Student: The target is a HEPN domain-containing protein from the TACK group: MSNTRKIEEKINAIWEKLMQKFPREKESIELLRYYFSEAIRLFEEGSYEMSFLSAYKIIREPTVVDPRQYISDKREGKPSSFSEIRAVLMHSRRRDIQINPKRIRETKTKLPQYTLEVIERAIKFLEKLTLDEYDSH

The starting nanobody is: EVQLQESGGGLVQAGGSLRLSCAASGSLSSNYTAGWYRQAPGKQREVVAVILSDGSPYYVDSVKGRFTISRDNAKNTVYLQMNSLKPEDTAVYYCNVNDGDNPGIDEWGKGTLVTVSS

Tutor: All structures and binding outcomes here are computer predictions, not measurements.

Student: Numbering sequentially along each chain, the first design changes the binder's isoleucine 105 to tyrosine, in CDR3. What happens?

Tutor: Ile105 has no lasting contact with the target. Computed binding goes up with the edit, so this becomes the running best. Tyr105 makes no lasting contact either, but binder Thr33 gains hydrogen bonds to target Gln113 and Glu117 while losing its packing against Gln113. The benefit may be indirect.

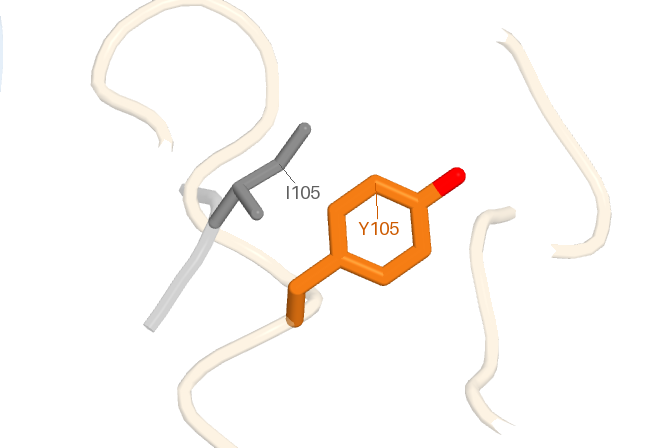
Isoleucine 105 to tyrosine, with the old side chain (gray) overlaid on the new (orange) and no target residue (blue elsewhere) near enough to draw. Only one of the repeated predictions is pictured each time, with dashes for its possible hydrogen bonds; a bond that most other predictions lack is treated as absent in the text.

Student: What about tyrosine 58 to phenylalanine, in CDR2?

Tutor: Tyr58 rests against target Asn3 and Leu116. The edit is predicted to diminish binding greatly. Phe58 keeps Leu116 and lies against target Thr4, Ile7, Ile40 and Phe43. The hydroxyl seems to matter, though these contacts do not explain why.

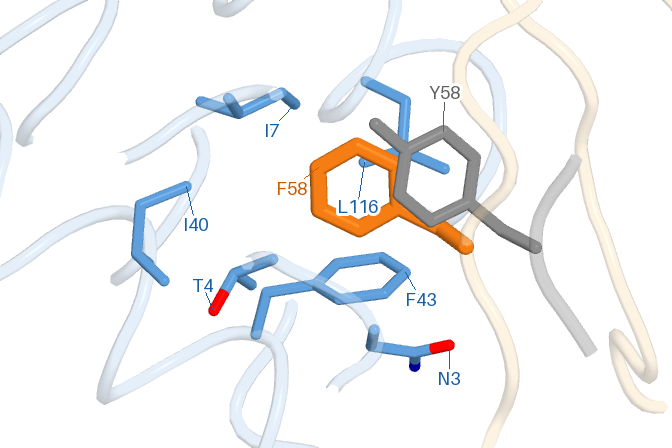
Tyrosine 58 to phenylalanine, near target Asn3, Ile7, Phe43 and Leu116.

Student: Suppose we pair serine 53 to alanine, in CDR2, with asparagine 98 to glycine, in CDR3.

Tutor: Ser53 hydrogen-bonds to target Glu120 through both backbone and side chain, and Asn98 to target Arg75 and Glu117. Computed binding goes down. The binder shifts, Ala53 keeps only the backbone bond, Gly98 merely grazes the target, and binder Thr33 loses its hydrogen bonds. Stripping polar groups is the likely cost, but neither edit can be singled out.

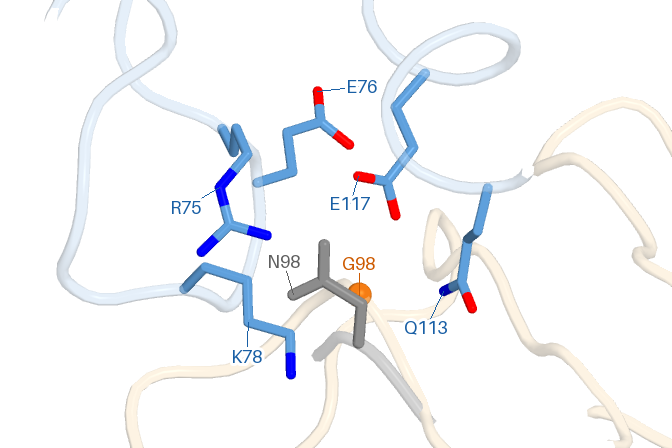
Asparagine 98 to glycine, near target Arg75, Gln113 and Glu117.

Student: How does threonine 33 to tyrosine fare, in CDR1?

Tutor: Thr33 sits against target Glu117 and hydrogen-bonds to it and Gln113. With tyrosine, computed binding falls steeply. The binder cannot be placed reliably, so its new contacts are unknown. A large ring may not fit where a small polar residue does.

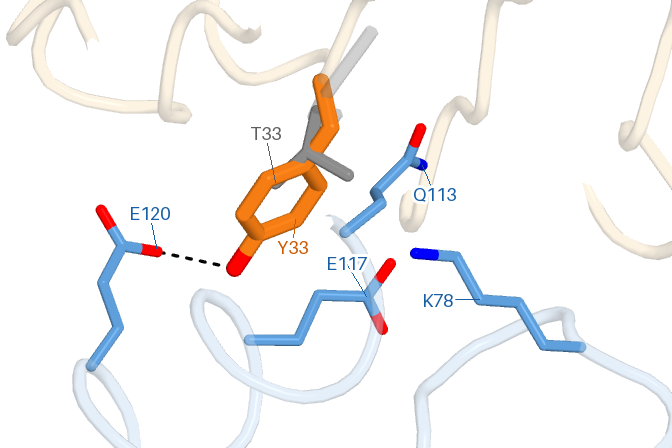
Threonine 33 to tyrosine, near target Gln113, Glu117 and Glu120.

Student: And aspartate 54 to asparagine, in CDR2?

Tutor: Asp54 holds its negative charge near the target's equally negative Glu120. Computed binding stays about level, and the edit is not kept. The binder shifts, with Asn54 just brushing Glu120. Any repulsion there apparently costs little, or the shift offsets its removal.

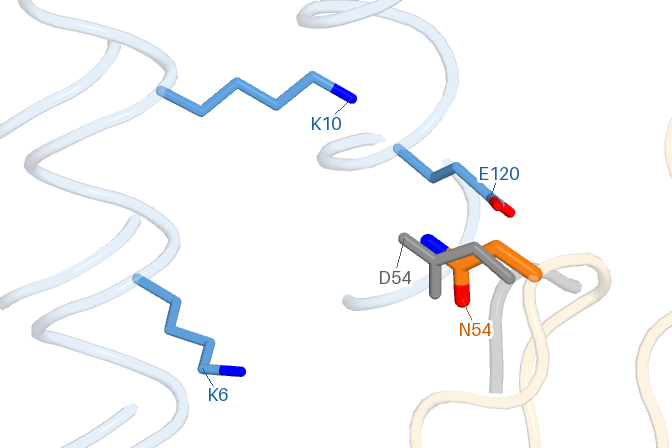
Aspartate 54 to asparagine, near target Lys6, Lys10 and Glu120.

Student: In the same loop, what does leucine 52 to lysine do?

Tutor: Leu52 makes hydrophobic contact with target Leu116. Lysine is predicted to diminish binding severely, and no dependable pose emerges. A charge is probably a poor partner for that nonpolar side chain.

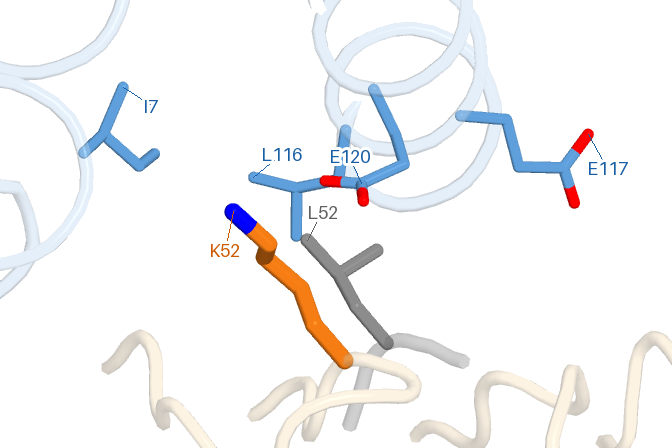
Leucine 52 to lysine, near target Ile7, Leu116 and Glu117.

Student: What about asparagine 98 to arginine?

Tutor: Asn98 hydrogen-bonds to target Arg75 and Glu117 and leans on the latter. The edit is predicted to boost binding, and it joins Tyr105 in the running best. Arg98 forms a salt bridge with Glu117, lies against target Tyr114 and hydrogen-bonds to the backbone of target Ser80. Binder Asn96 also gains a bond to target Gln113. Arginine plausibly suits this site because its long stem can pack while its positive tip meets the acid.

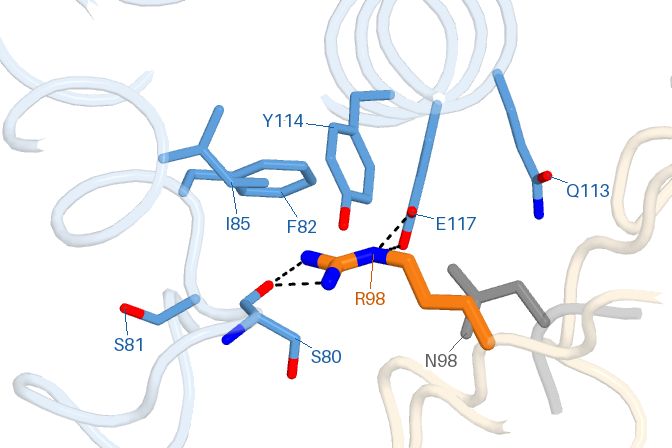
Asparagine 98 to arginine, near target Ser80, Tyr114 and Glu117.

Student: What comes of threonine 33 to arginine, together with aspartate 101 to glutamine in CDR3?

Tutor: Thr33 bonds to target Gln113 and touches Glu117, while Asp101 forms a salt bridge with target Lys74. Computed binding drops sharply, with no trustworthy pose. Crowding at 33 would fit the tyrosine result, but the lost charge at 101 could also be responsible.

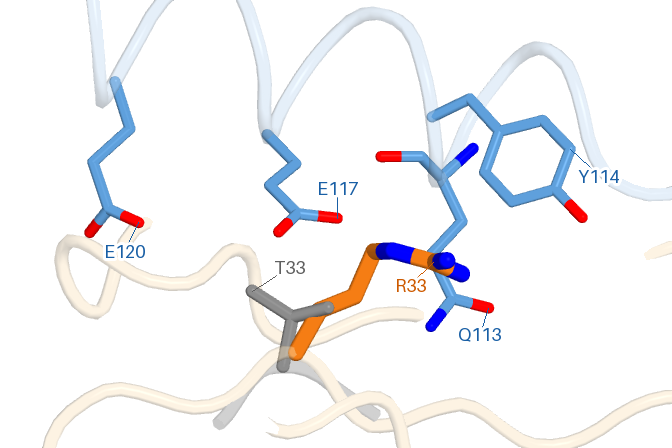
Threonine 33 to arginine, overlaid on the earlier pose near target Gln113 and Glu117.

Student: And aspartate 106 to valine, in CDR3?

Tutor: Asp106 touches target Ser80 and forms a salt bridge with Lys110. Computed binding goes down a long way, and the binder's placement becomes uncertain. Valine cannot pair with lysine's charge, which is the likely reason.

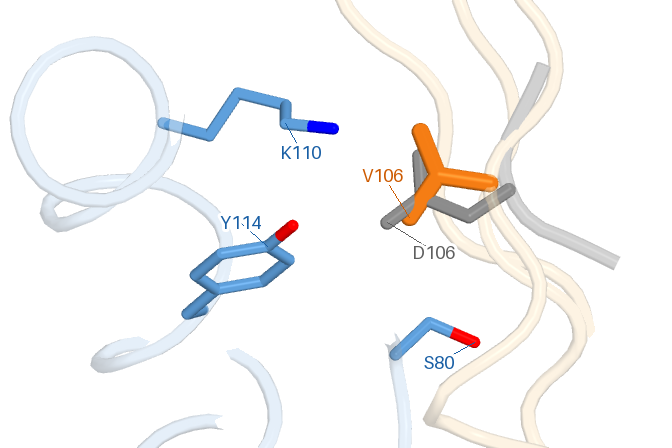
Aspartate 106 to valine, overlaid on the earlier pose near target Ser80, Lys110 and Tyr114.

Student: How about tyrosine 58 to arginine?

Tutor: In the running best, Tyr58 nestles against target Asn3, Phe43 and Leu116 and hydrogen-bonds to Tyr48. Arginine is predicted to diminish binding greatly. The binder moves, Arg58 finds no stable partner, and binder Leu52 loses contact with target Glu120. This largely nonpolar patch seems to prefer tyrosine to a flexible, charged chain.

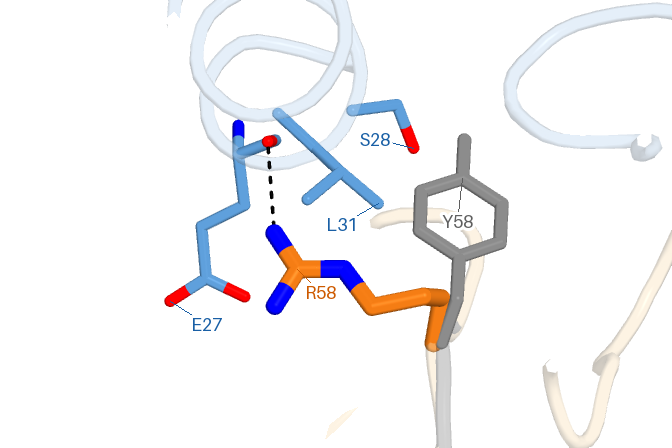
Tyrosine 58 to arginine, with the old binder overlaid on the new pose near target Glu27, Ser28 and Leu31.

Student: What does aspartate 106 to glutamine do?

Tutor: Asp106 still has its contact with target Ser80 and its bridge to Lys110. The edit sends computed binding far down, leaving no reliable pose. Glutamine is polar but neutral, so alongside valine it suggests that the negative charge is what counts.

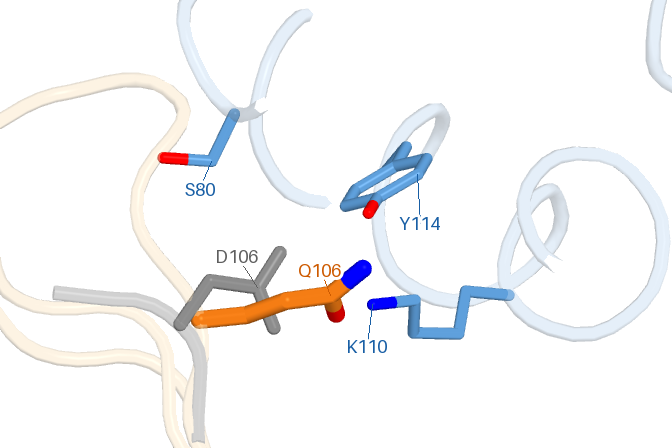
Aspartate 106 to glutamine, overlaid on the earlier pose near target Ser80, Lys110 and Tyr114.

Student: Suppose tyrosine 58 to arginine comes with glycine 100 to alanine, in CDR3.

Tutor: Tyr58 occupies the patch around target Phe43 and Leu116, and Gly100 only skims target Lys74 and Arg121. Computed binding falls heavily. In a displaced pose, Arg58 lies against target Asp132 and Glu133, near the like charge of Lys21, and Ala100 has no persistent contact. Arg58 alone already causes a large predicted loss, so this says little about alanine.

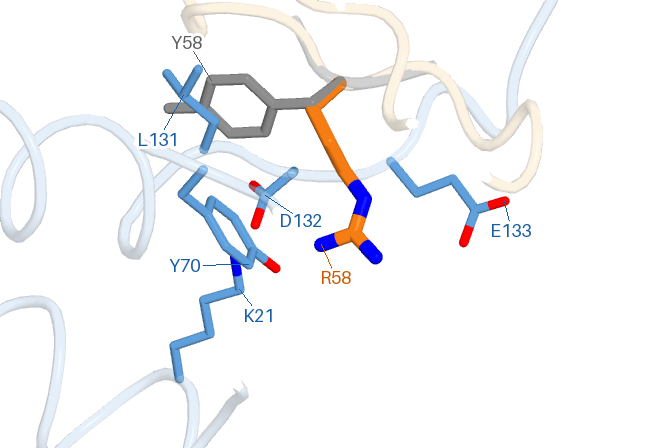
Tyrosine 58 to arginine, with the old binder overlaid on the new pose near target Lys21, Asp132 and Glu133.

Student: What about serine 53 to threonine with aspartate 106 to glutamate?

Tutor: Ser53 hydrogen-bonds to target Glu120 and Lys124, and Asp106 meets target Ser80 and Lys110. Computed binding goes up, and both edits enter the running best. Thr53 keeps serine's bonds and adds packing against Glu120. Glu106 leaves Ser80 but retains the salt bridge, lies along Lys110 and hydrogen-bonds to target Tyr114. Elsewhere, binder Asp99 gains a bridge to target Arg75, though some contacts go, including binder Thr33's bond to Gln113. Both edits preserve the chemistry while adding a carbon, which may improve the fit, but their contributions cannot be separated.

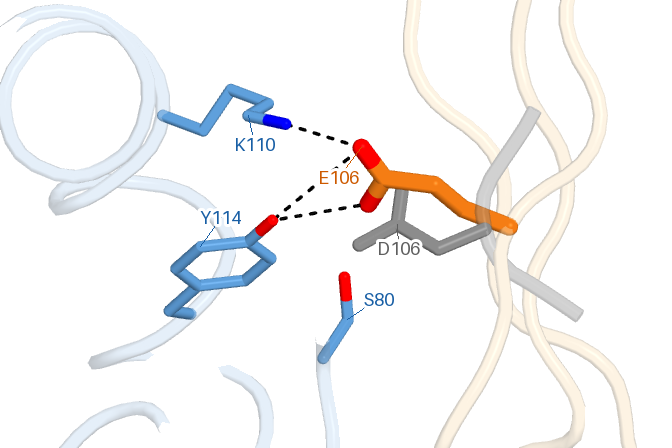
Aspartate 106 to glutamate, near target Ser80, Lys110 and Tyr114.

Student: How does tyrosine 105 to arginine fare?

Tutor: By now Tyr105 rests against target Lys78 and Pro79. The edit is predicted to diminish binding. Arg105 holds no lasting contact, and binder Asp99 and Asp101 lose their bridges to target Arg75 and Lys124. A positive charge may be unwelcome beside Lys78, and the ring may help position the loop.

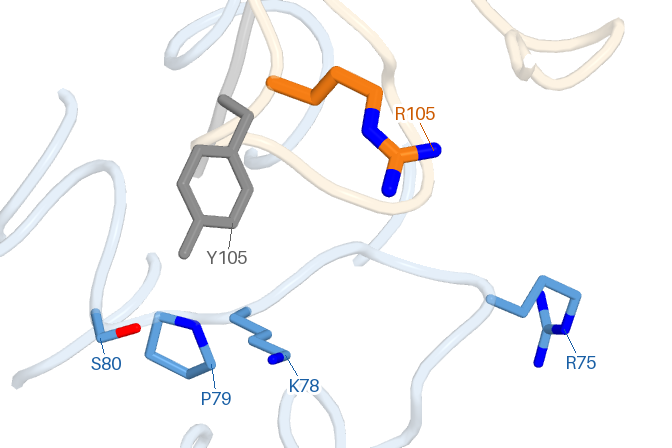
Tyrosine 105 to arginine, near target Arg75, Lys78 and Pro79.

Student: And tyrosine 58 to phenylalanine plus arginine 98 to isoleucine?

Tutor: Tyr58 touches target Asn3, Phe43 and Leu116, while Arg98 engages target Ser80, Tyr114 and Glu117. A large drop in computed binding follows. The binder shifts, leaving Phe58 with only Leu116 and Ile98 against target Gln113. Losing the salt bridge probably hurts, but Phe58 was damaging alone, so isoleucine's share is unclear.

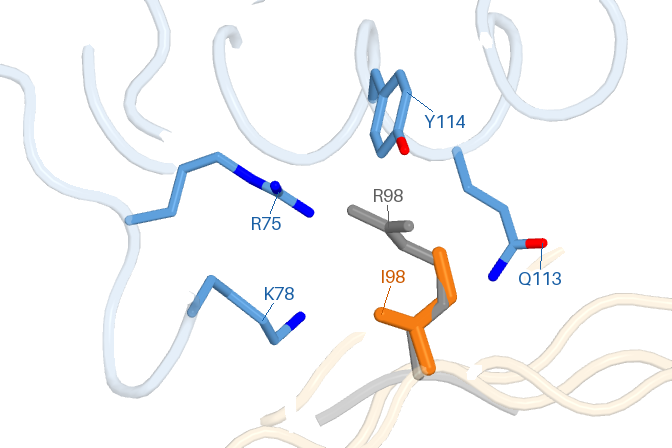
Arginine 98 to isoleucine, with the old binder overlaid on the new pose near target Gln113 and Tyr114.

Student: What happens with threonine 53 to lysine, plus proline 103 to threonine in CDR3?

Tutor: Thr53 bonds to target Glu120 and Lys124, and Pro103 sits against target Phe82. Together the edits are predicted to diminish binding sharply. Lys53 keeps the packing and backbone bond with Glu120 but loses the side-chain bonds, and Thr103 has no settled contact. Those lost bonds, a looser CDR3, or both could account for it.

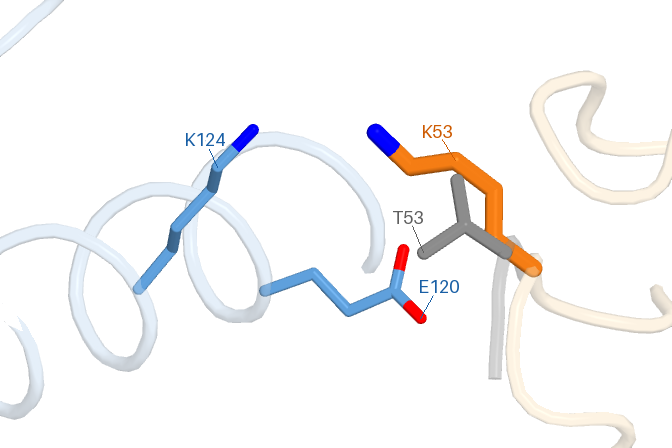
Threonine 53 to lysine, near target Glu120 and Lys124.

Student: Which design is best overall?

Tutor: The one carrying Thr53, Arg98, Tyr105 and Glu106. Its computed binding is far above the start's, and its interface is confidently modelled: EVQLQESGGGLVQAGGSLRLSCAASGSLSSNYTAGWYRQAPGKQREVVAVILTDGSPYYVDSVKGRFTISRDNAKNTVYLQMNSLKPEDTAVYYCNVRDGDNPGYEEWGKGTLVTVSS

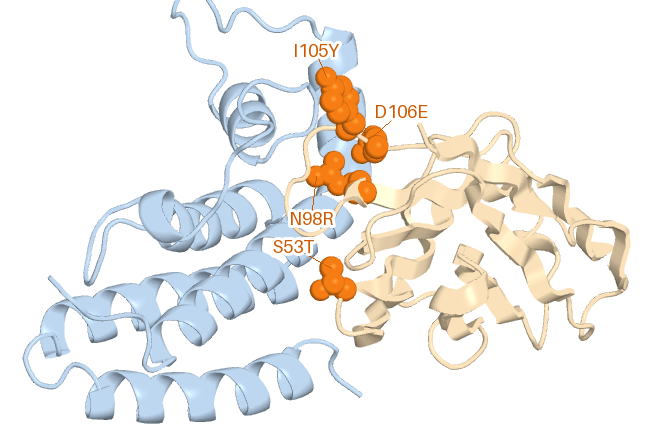
The final complex, with the target pale blue, the binder pale orange and the changed side chains as orange spheres.

Student: So what does this target want from a binder?

Tutor: The predictions favor matched charges in CDR3: arginine at 98 for target Glu117 and an acid at 106 for target Lys110. They favor tyrosine at 105, ultimately beside target Lys78 and Pro79. In CDR2 they favor hydrophobic Leu52 and aromatic Tyr58, hydroxyl included, around target Leu116. Small hydroxyl-bearing residues suit 33 and 53, facing target Glu117 and Glu120. The binder's framework Tyr37, Val47 and Trp108 also meet the target's helix from Lys110 to Gln113, though no edit tests them.

The predictions argue against bulk at 33, positive charge at 52, 58 or 105, a neutral residue at 106, and even phenylalanine at 58. They favor keeping the hydrophobic patch intact while extending the reach of the polar contacts around it.